# A minibinder against a DUF427 domain-containing protein

The surface we are looking at belongs to a DUF427 domain-containing protein from Rotaria socialis. The binder, an 88-residue minibinder, covered a patch of strands and loops rich in tryptophan and tyrosine, with a glutamate and a lysine among the rings.

Target sequence: MTKTAIWNGQILAESDKTVVVENNHYFPADSIKKEFFQDSNTHTTCGWKGVASYYTIVVDGKENKDAAWYYPNTKEAANNIKGYIAFWKGVKIQ

Starting binder: QQQQQQGQQQAQAAGQNLTQAQQMEALRQQMREFYQEEAQRQGQGQQPAQNLGLNPELNRRFREKLPPDERELLERVLREERRRRRAQ

Computed backbone of the complex, before any changes:
């Protein structure tokens, strides 16, 4: 039940309340360790979830650009993950 | 009865995501809009359906506009569009 997002030897997020959508684990916004997250100006669009915003992950001076995404303003069918954070680019979900 | 259906649909949308078939159709529609937008930018007018999914450069650029959670689904959509063309 508890899931952990790990990159470069550090836990980025940990929660037992993740939601799985399209085989991605979405972490509640209050479960991330914000010191590792930097805002990004990258935006992409999912037609049924809405506009995705991104964070760049920074751990020990090493950057993983746009390695996290979230939907701050979801369309109705994705409201259950509004503001939740998912990871890619080598971030390990355990 | 119609008001109850609307309430059930709202509860399902709040607690349920689209099915995979619905997700694929939403992605196809988004791709159609991208192809159409790119055709207009290049002065080519509306060409939304004839070559949908068959232009590798447009597919690459479209993929870059998608979040990571849609990229595997896009690959399935593209395979199905190529299969449909071969069957015609």

All the structures were computed, and every change in binding was a prediction, not a measurement.

At the start, binder residues 67 to 71, where a loop runs into helix 4, lay against this aromatic patch. Helix 2 and the loop before it reached the target's Trp48. Each variant was built on the best design so far, the current lead, and compared with it.

## p.Gln23Arg + p.Gln40Ala

With p.Gln23Arg + p.Gln40Ala, the prediction was a poorer binder than the starting design, which remained the lead. In helix 2, Gln23 had rested against the target's Glu22 and Trp48. Arginine kept that packing and added a salt bridge to Glu22. Position 40, further along the helix, had no lasting contact with either side chain. The contacts do not explain the decline, and we cannot assign it to either substitution.

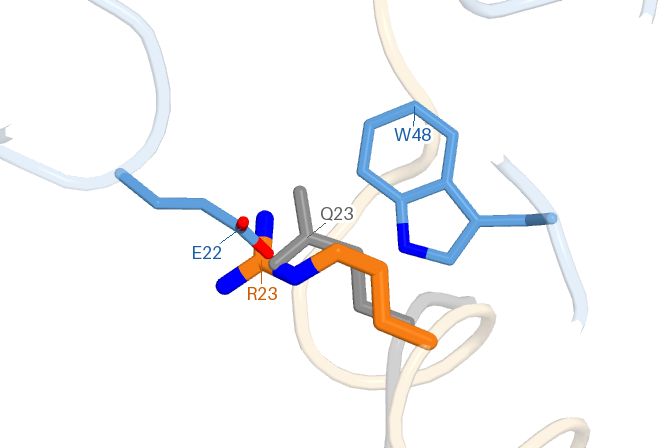
Binder p.Gln23Arg beside target Glu22 and Trp48, with the old side chain in gray, the new one in orange and target residues in blue. In every panel, a dashed line is a polar contact in that particular model; the text goes by what most predictions agree on, which may be fewer bonds.

## p.Pro68Ile

The substitution p.Pro68Ile seemed to diminish predicted affinity sharply. Pro68, at the start of helix 4, had nestled against the target's Tyr54, Trp69 and Trp88. With isoleucine, the binder could not be placed reliably. Proline sits well against aromatic faces and suits the first turn of a helix, so a greasy side chain alone was probably not enough.

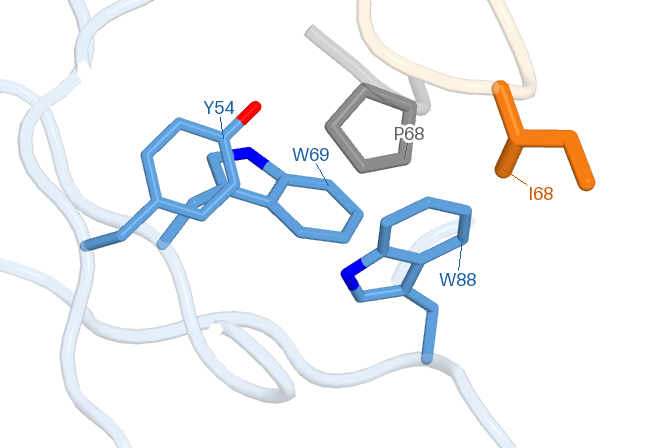
Binder p.Pro68Ile with target Tyr54, Trp69 and Trp88.

## p.Arg71His

Set against the current lead, the p.Arg71His variant was predicted to bind better, and it took over. Both side chains lay against the target's Trp88 from helix 4, so the partner did not change. Perhaps histidine's compact ring met the indole with less loss of freedom than a long, flexible arginine.

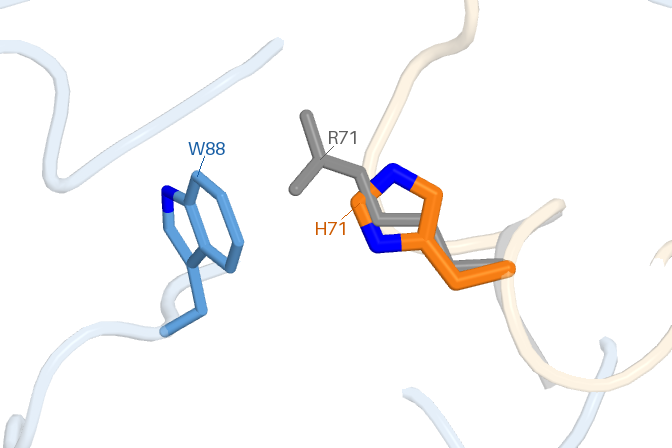
Binder p.Arg71His with target Trp88.

## p.Pro68Ala + p.Glu70Arg

Consider p.Pro68Ala + p.Glu70Arg. Computed affinity fell far below the current lead's, and no convincing binding arrangement emerged. Alanine removed the proline ring from its aromatic neighbours. Glu70, in helix 4, had touched the target's Cys46 and paired with Lys49, though it also lay near the like-charged Glu22. Arginine might have suited Glu22 while repelling Lys49. Either substitution could have done the damage.

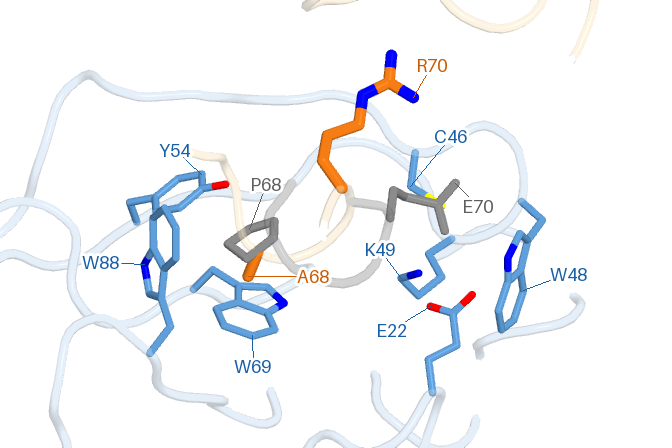
Binder p.Pro68Ala + p.Glu70Arg with target Glu22, Cys46, Trp48, Lys49, Tyr54, Trp69 and Trp88.

## p.Asp69Phe

Putting p.Asp69Phe in the binder gave what was likely a far poorer binder, with no dependable modelled position. Look at what Asp69 had been doing from helix 4. Despite the nearby negative charge of the target's Glu22, it hydrogen-bonded to Tyr26, Trp69 and Tyr71, packed against that tryptophan, and formed a salt bridge with Lys49. Those rings were offering polar groups, which phenylalanine presumably left unsatisfied.

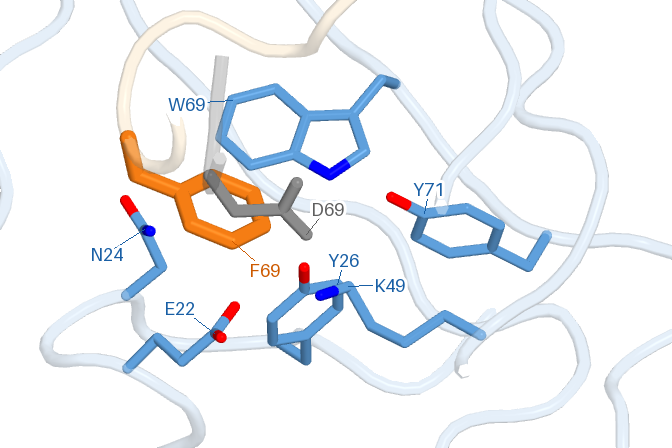
Binder p.Asp69Phe with target Glu22, Asn24, Tyr26, Lys49, Trp69 and Tyr71.

## p.Gly15Met + p.Asp69Tyr

The pair p.Gly15Met + p.Asp69Tyr appeared to weaken predicted binding severely, again leaving the placement uncertain. Gly15, in a binder loop, had only grazed the target's Glu76, Ala77 and Asn80. Tyrosine at 69 offered a hydroxyl, but was bulky and had no charge for the target's Lys49. The phenylalanine result makes losing aspartate the likelier cause, although methionine may have contributed.

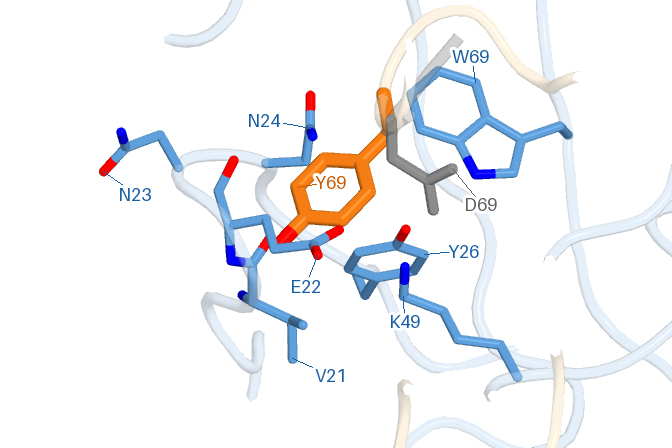
Binder p.Asp69Tyr, laid onto the earlier design's pose, with target Val21, Glu22, Asn23, Asn24, Tyr26, Lys49 and Trp69.

## p.Pro67Val

When the p.Pro67Val variant was compared with the current lead, its computed binding was far inferior. Pro67, in the loop just before helix 4, had fitted against the target's Thr44, Thr45, Cys46 and Tyr71. Valine is similar in size, yet gave no trustworthy complex. The ring's shape, or its restraint of the backbone, may have been what mattered.

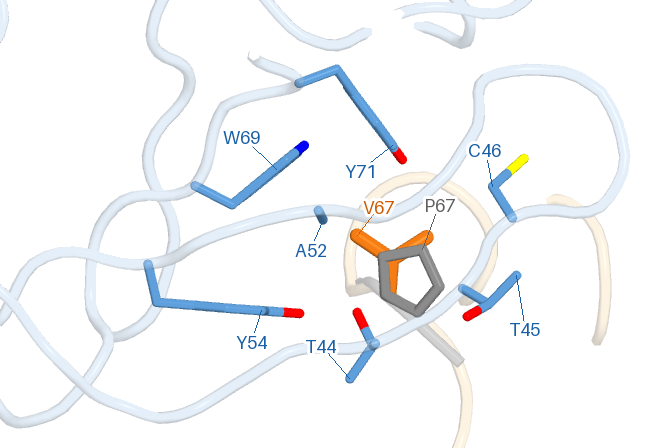
Binder p.Pro67Val with target Thr44, Thr45, Cys46, Ala52, Tyr54, Trp69 and Tyr71.

## p.Gln23Arg + p.Ala26Ile

Now take p.Gln23Arg + p.Ala26Ile. Predicted affinity rose greatly, and this variant, still carrying His71, became the current lead. Both positions lie in helix 2. Arg23 kept glutamine's contact with the target's Trp48 and added a salt bridge to Glu22. Ala26 had hardly reached Trp48, whereas isoleucine settled against Gly47, where the lack of a side chain leaves backbone open to a nonpolar partner. Meanwhile, the binder's Asn17 lost its packing on Trp48 and its hydrogen bonds to Asn80 and the Ala77 backbone.

It is tempting to credit isoleucine, since Arg23 had appeared earlier in a variant that fared worse. But the companion substitution and the lead both differed, and neither change was tested alone.

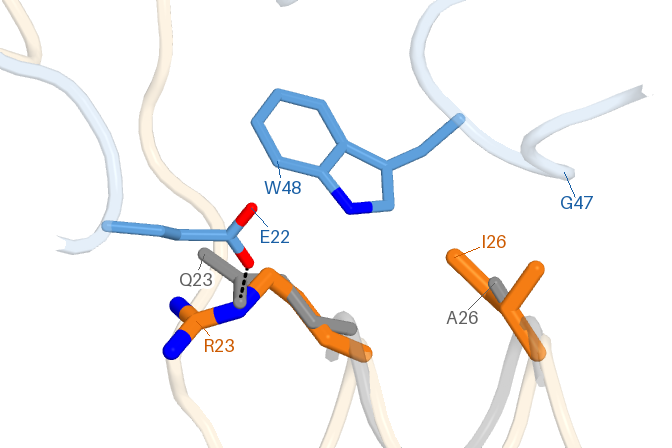
Binder p.Gln23Arg + p.Ala26Ile with target Glu22, Gly47 and Trp48.

## p.Gln9Ala

With p.Gln9Ala, the binder was expected to be on par with the current lead, and the substitution was not kept. Neither side chain at this helix 1 position held any steady contact with the target, so there was apparently little to gain or lose.

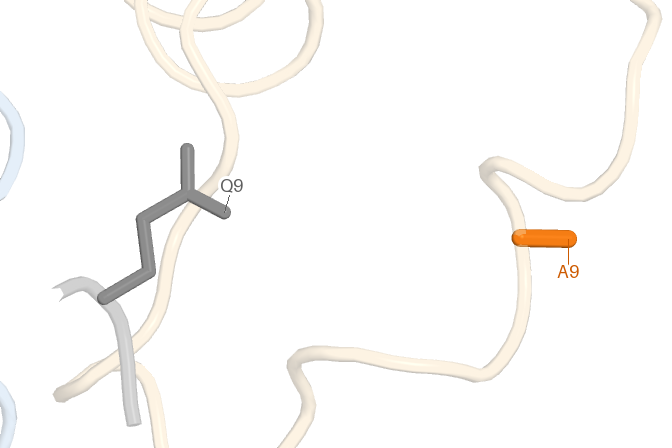
Binder p.Gln9Ala, with the old binder laid onto the new pose and no target residue near enough to draw.

## p.Gln12Tyr + p.Asp69Phe

Together, p.Gln12Tyr + p.Asp69Phe seemed to cut predicted affinity drastically, and no reliable complex was found. Gln12, in helix 1, had made no regular contact. Phenylalanine again removed aspartate's hydrogen bonds and its pairing with the target's Lys49. That substitution had been enough on its own in the previous lead, and it probably was here too.

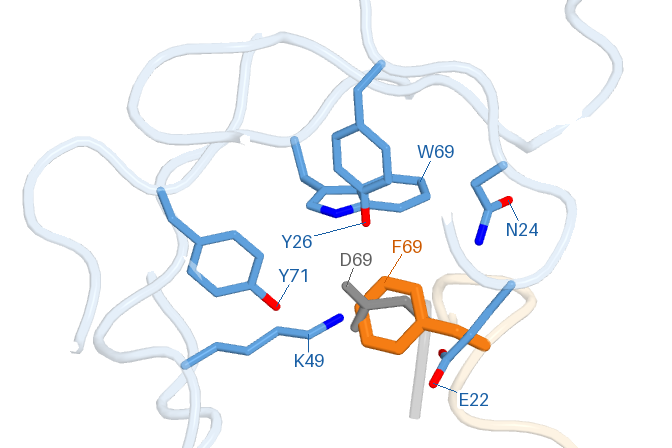
Binder p.Asp69Phe with target Glu22, Asn24, Tyr26, Lys49, Trp69 and Tyr71.

## p.Pro67Ile

Against the current lead, the p.Pro67Ile variant's modelled binding was much weaker. In this lead, Pro67 lay along the target's Thr44, Thr45 and Cys46. Isoleucine, like valine, left the binder without a well-defined position, suggesting again that a branched side chain could not stand in for the ring.

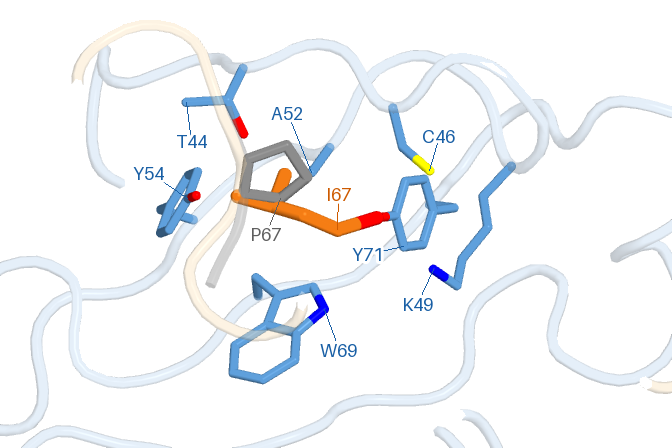
Binder p.Pro67Ile with target Thr44, Cys46, Lys49, Ala52, Tyr54, Trp69 and Tyr71.

## p.Gln6Ala + p.Pro48Ala

Consider p.Gln6Ala + p.Pro48Ala. Predicted affinity was neither raised nor lowered appreciably, and the lead stood. The binder's Gln6, in helix 1, and Pro48, in a loop, had no persistent hold on the target, and neither did the alanines.

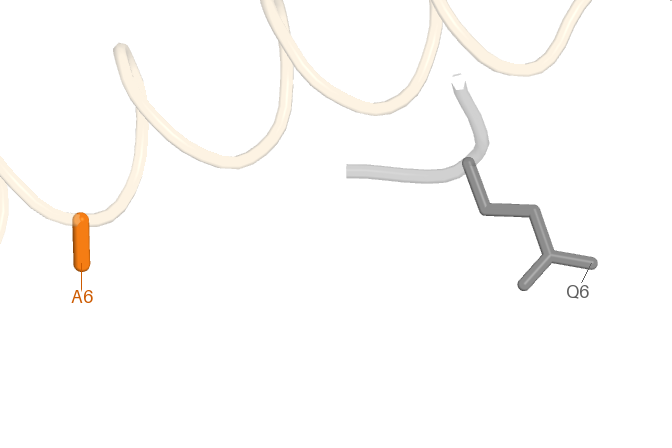
Binder p.Gln6Ala, with the old binder laid onto the new pose and no target residue within drawing range.

## p.Pro48Ala

On its own, p.Pro48Ala gave a binder predicted to match the current lead, and it was not carried forward. Position 48 again stayed out of steady contact. So proline as such was not special, and its value seemed to depend on where it sat.

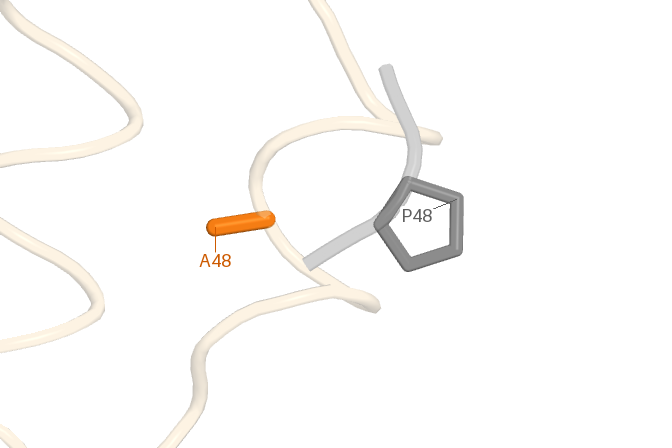
Binder p.Pro48Ala, with the old binder laid onto the new pose and no target residue close enough to show.

## p.Gln16Val + p.Pro67Ala

The combination p.Gln16Val + p.Pro67Ala seemed to reduce computed affinity steeply. This time we did have contacts to inspect. In the early loop, Gln16 had only brushed the target's Ala77, while Val16 made a backbone-to-backbone hydrogen bond with it. Ala67 hydrogen-bonded through its backbone to the target's Thr44, but proline's packing along Thr44, Thr45 and Cys46 was gone. The new bonds did not rescue the variant. Losing proline is the likely cause, given the other results at 67, though the pair was not separated.

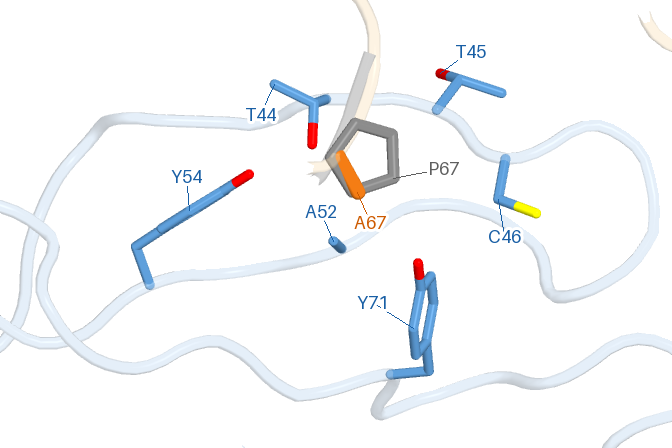
Binder p.Pro67Ala with target Thr44, Thr45, Cys46, Ala52, Tyr54 and Tyr71.

## p.Gln12Ala

The p.Gln12Ala variant was indistinguishable from the current lead in predicted binding, and was set aside. Neither glutamine nor alanine engaged the target consistently from this part of helix 1.

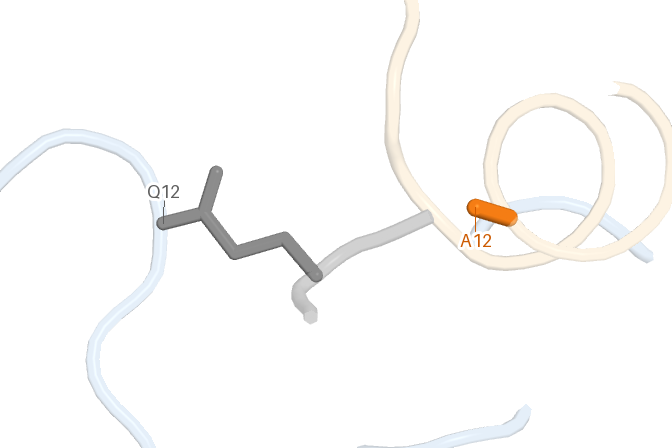
Binder p.Gln12Ala, with the old binder laid onto the new pose and no target residue near enough to appear.

## p.Gln12Ala + p.Arg85His

Take p.Gln12Ala + p.Arg85His. Expected affinity stayed about the same, so the lead was unchanged. Ala12 now just skimmed the target's Glu76, and position 85, late in helix 4, had no stable contact before or after. The binder's Pro67 regained its packing against the target's Tyr71, without any evident benefit.

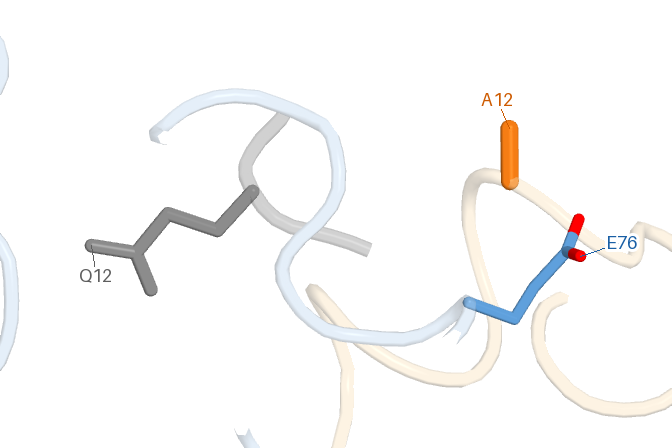
Binder p.Gln12Ala, with the old binder laid onto the new pose, beside target Glu76.

## The best design and what the target wants

The best design carried p.Gln23Arg + p.Ala26Ile + p.Arg71His. It was predicted to bind far better than the start, with a confidently modelled interface.

Final binder: QQQQQQGQQQAQAAGQNLTQAQRMEILRQQMREFYQEEAQRQGQGQQPAQNLGLNPELNRRFREKLPPDEHELLERVLREERRRRRAQ

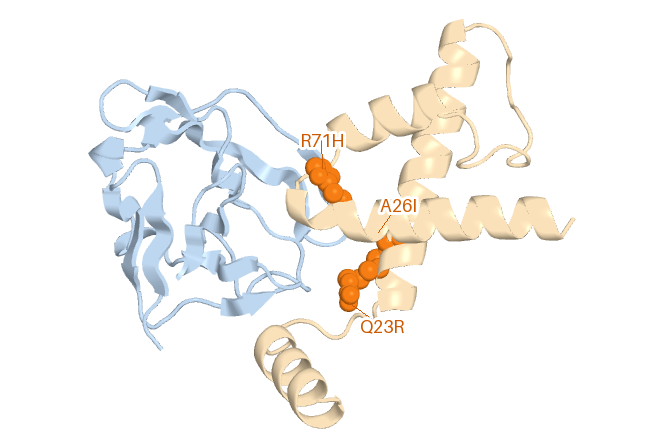
The whole final complex, with the target in pale blue, the binder in pale orange and the side chains that differ from the start as orange spheres.

So what did the predictions favor? Above all, they favored keeping the binder's Pro67, Pro68 and Asp69. The first proline lay along the target's Thr44 to Cys46, and the second against Tyr54, Trp69 and Trp88. The small, charged aspartate met the polar groups of the target's Tyr26, Lys49, Trp69 and Tyr71. Next to these, binder position 71 did better with histidine than arginine against Trp88. The binder's Glu70 stayed against Cys46, but was never changed alone.

In helix 2, the predictions favored arginine at 23, facing the target's Glu22 and Trp48, together with nonpolar isoleucine at 26 over Gly47. The binder's Leu18 also packed against Trp48, and Gln30 and the Lys65 backbone hydrogen-bonded to the backbone of Thr45, though these three went untested.

Trimming side chains away from the interface made little predicted difference. The changes to avoid were replacing either interface proline with an open-chain hydrophobic residue, and putting an aromatic ring at binder position 69, where this aromatic-looking surface apparently wanted a carboxylate.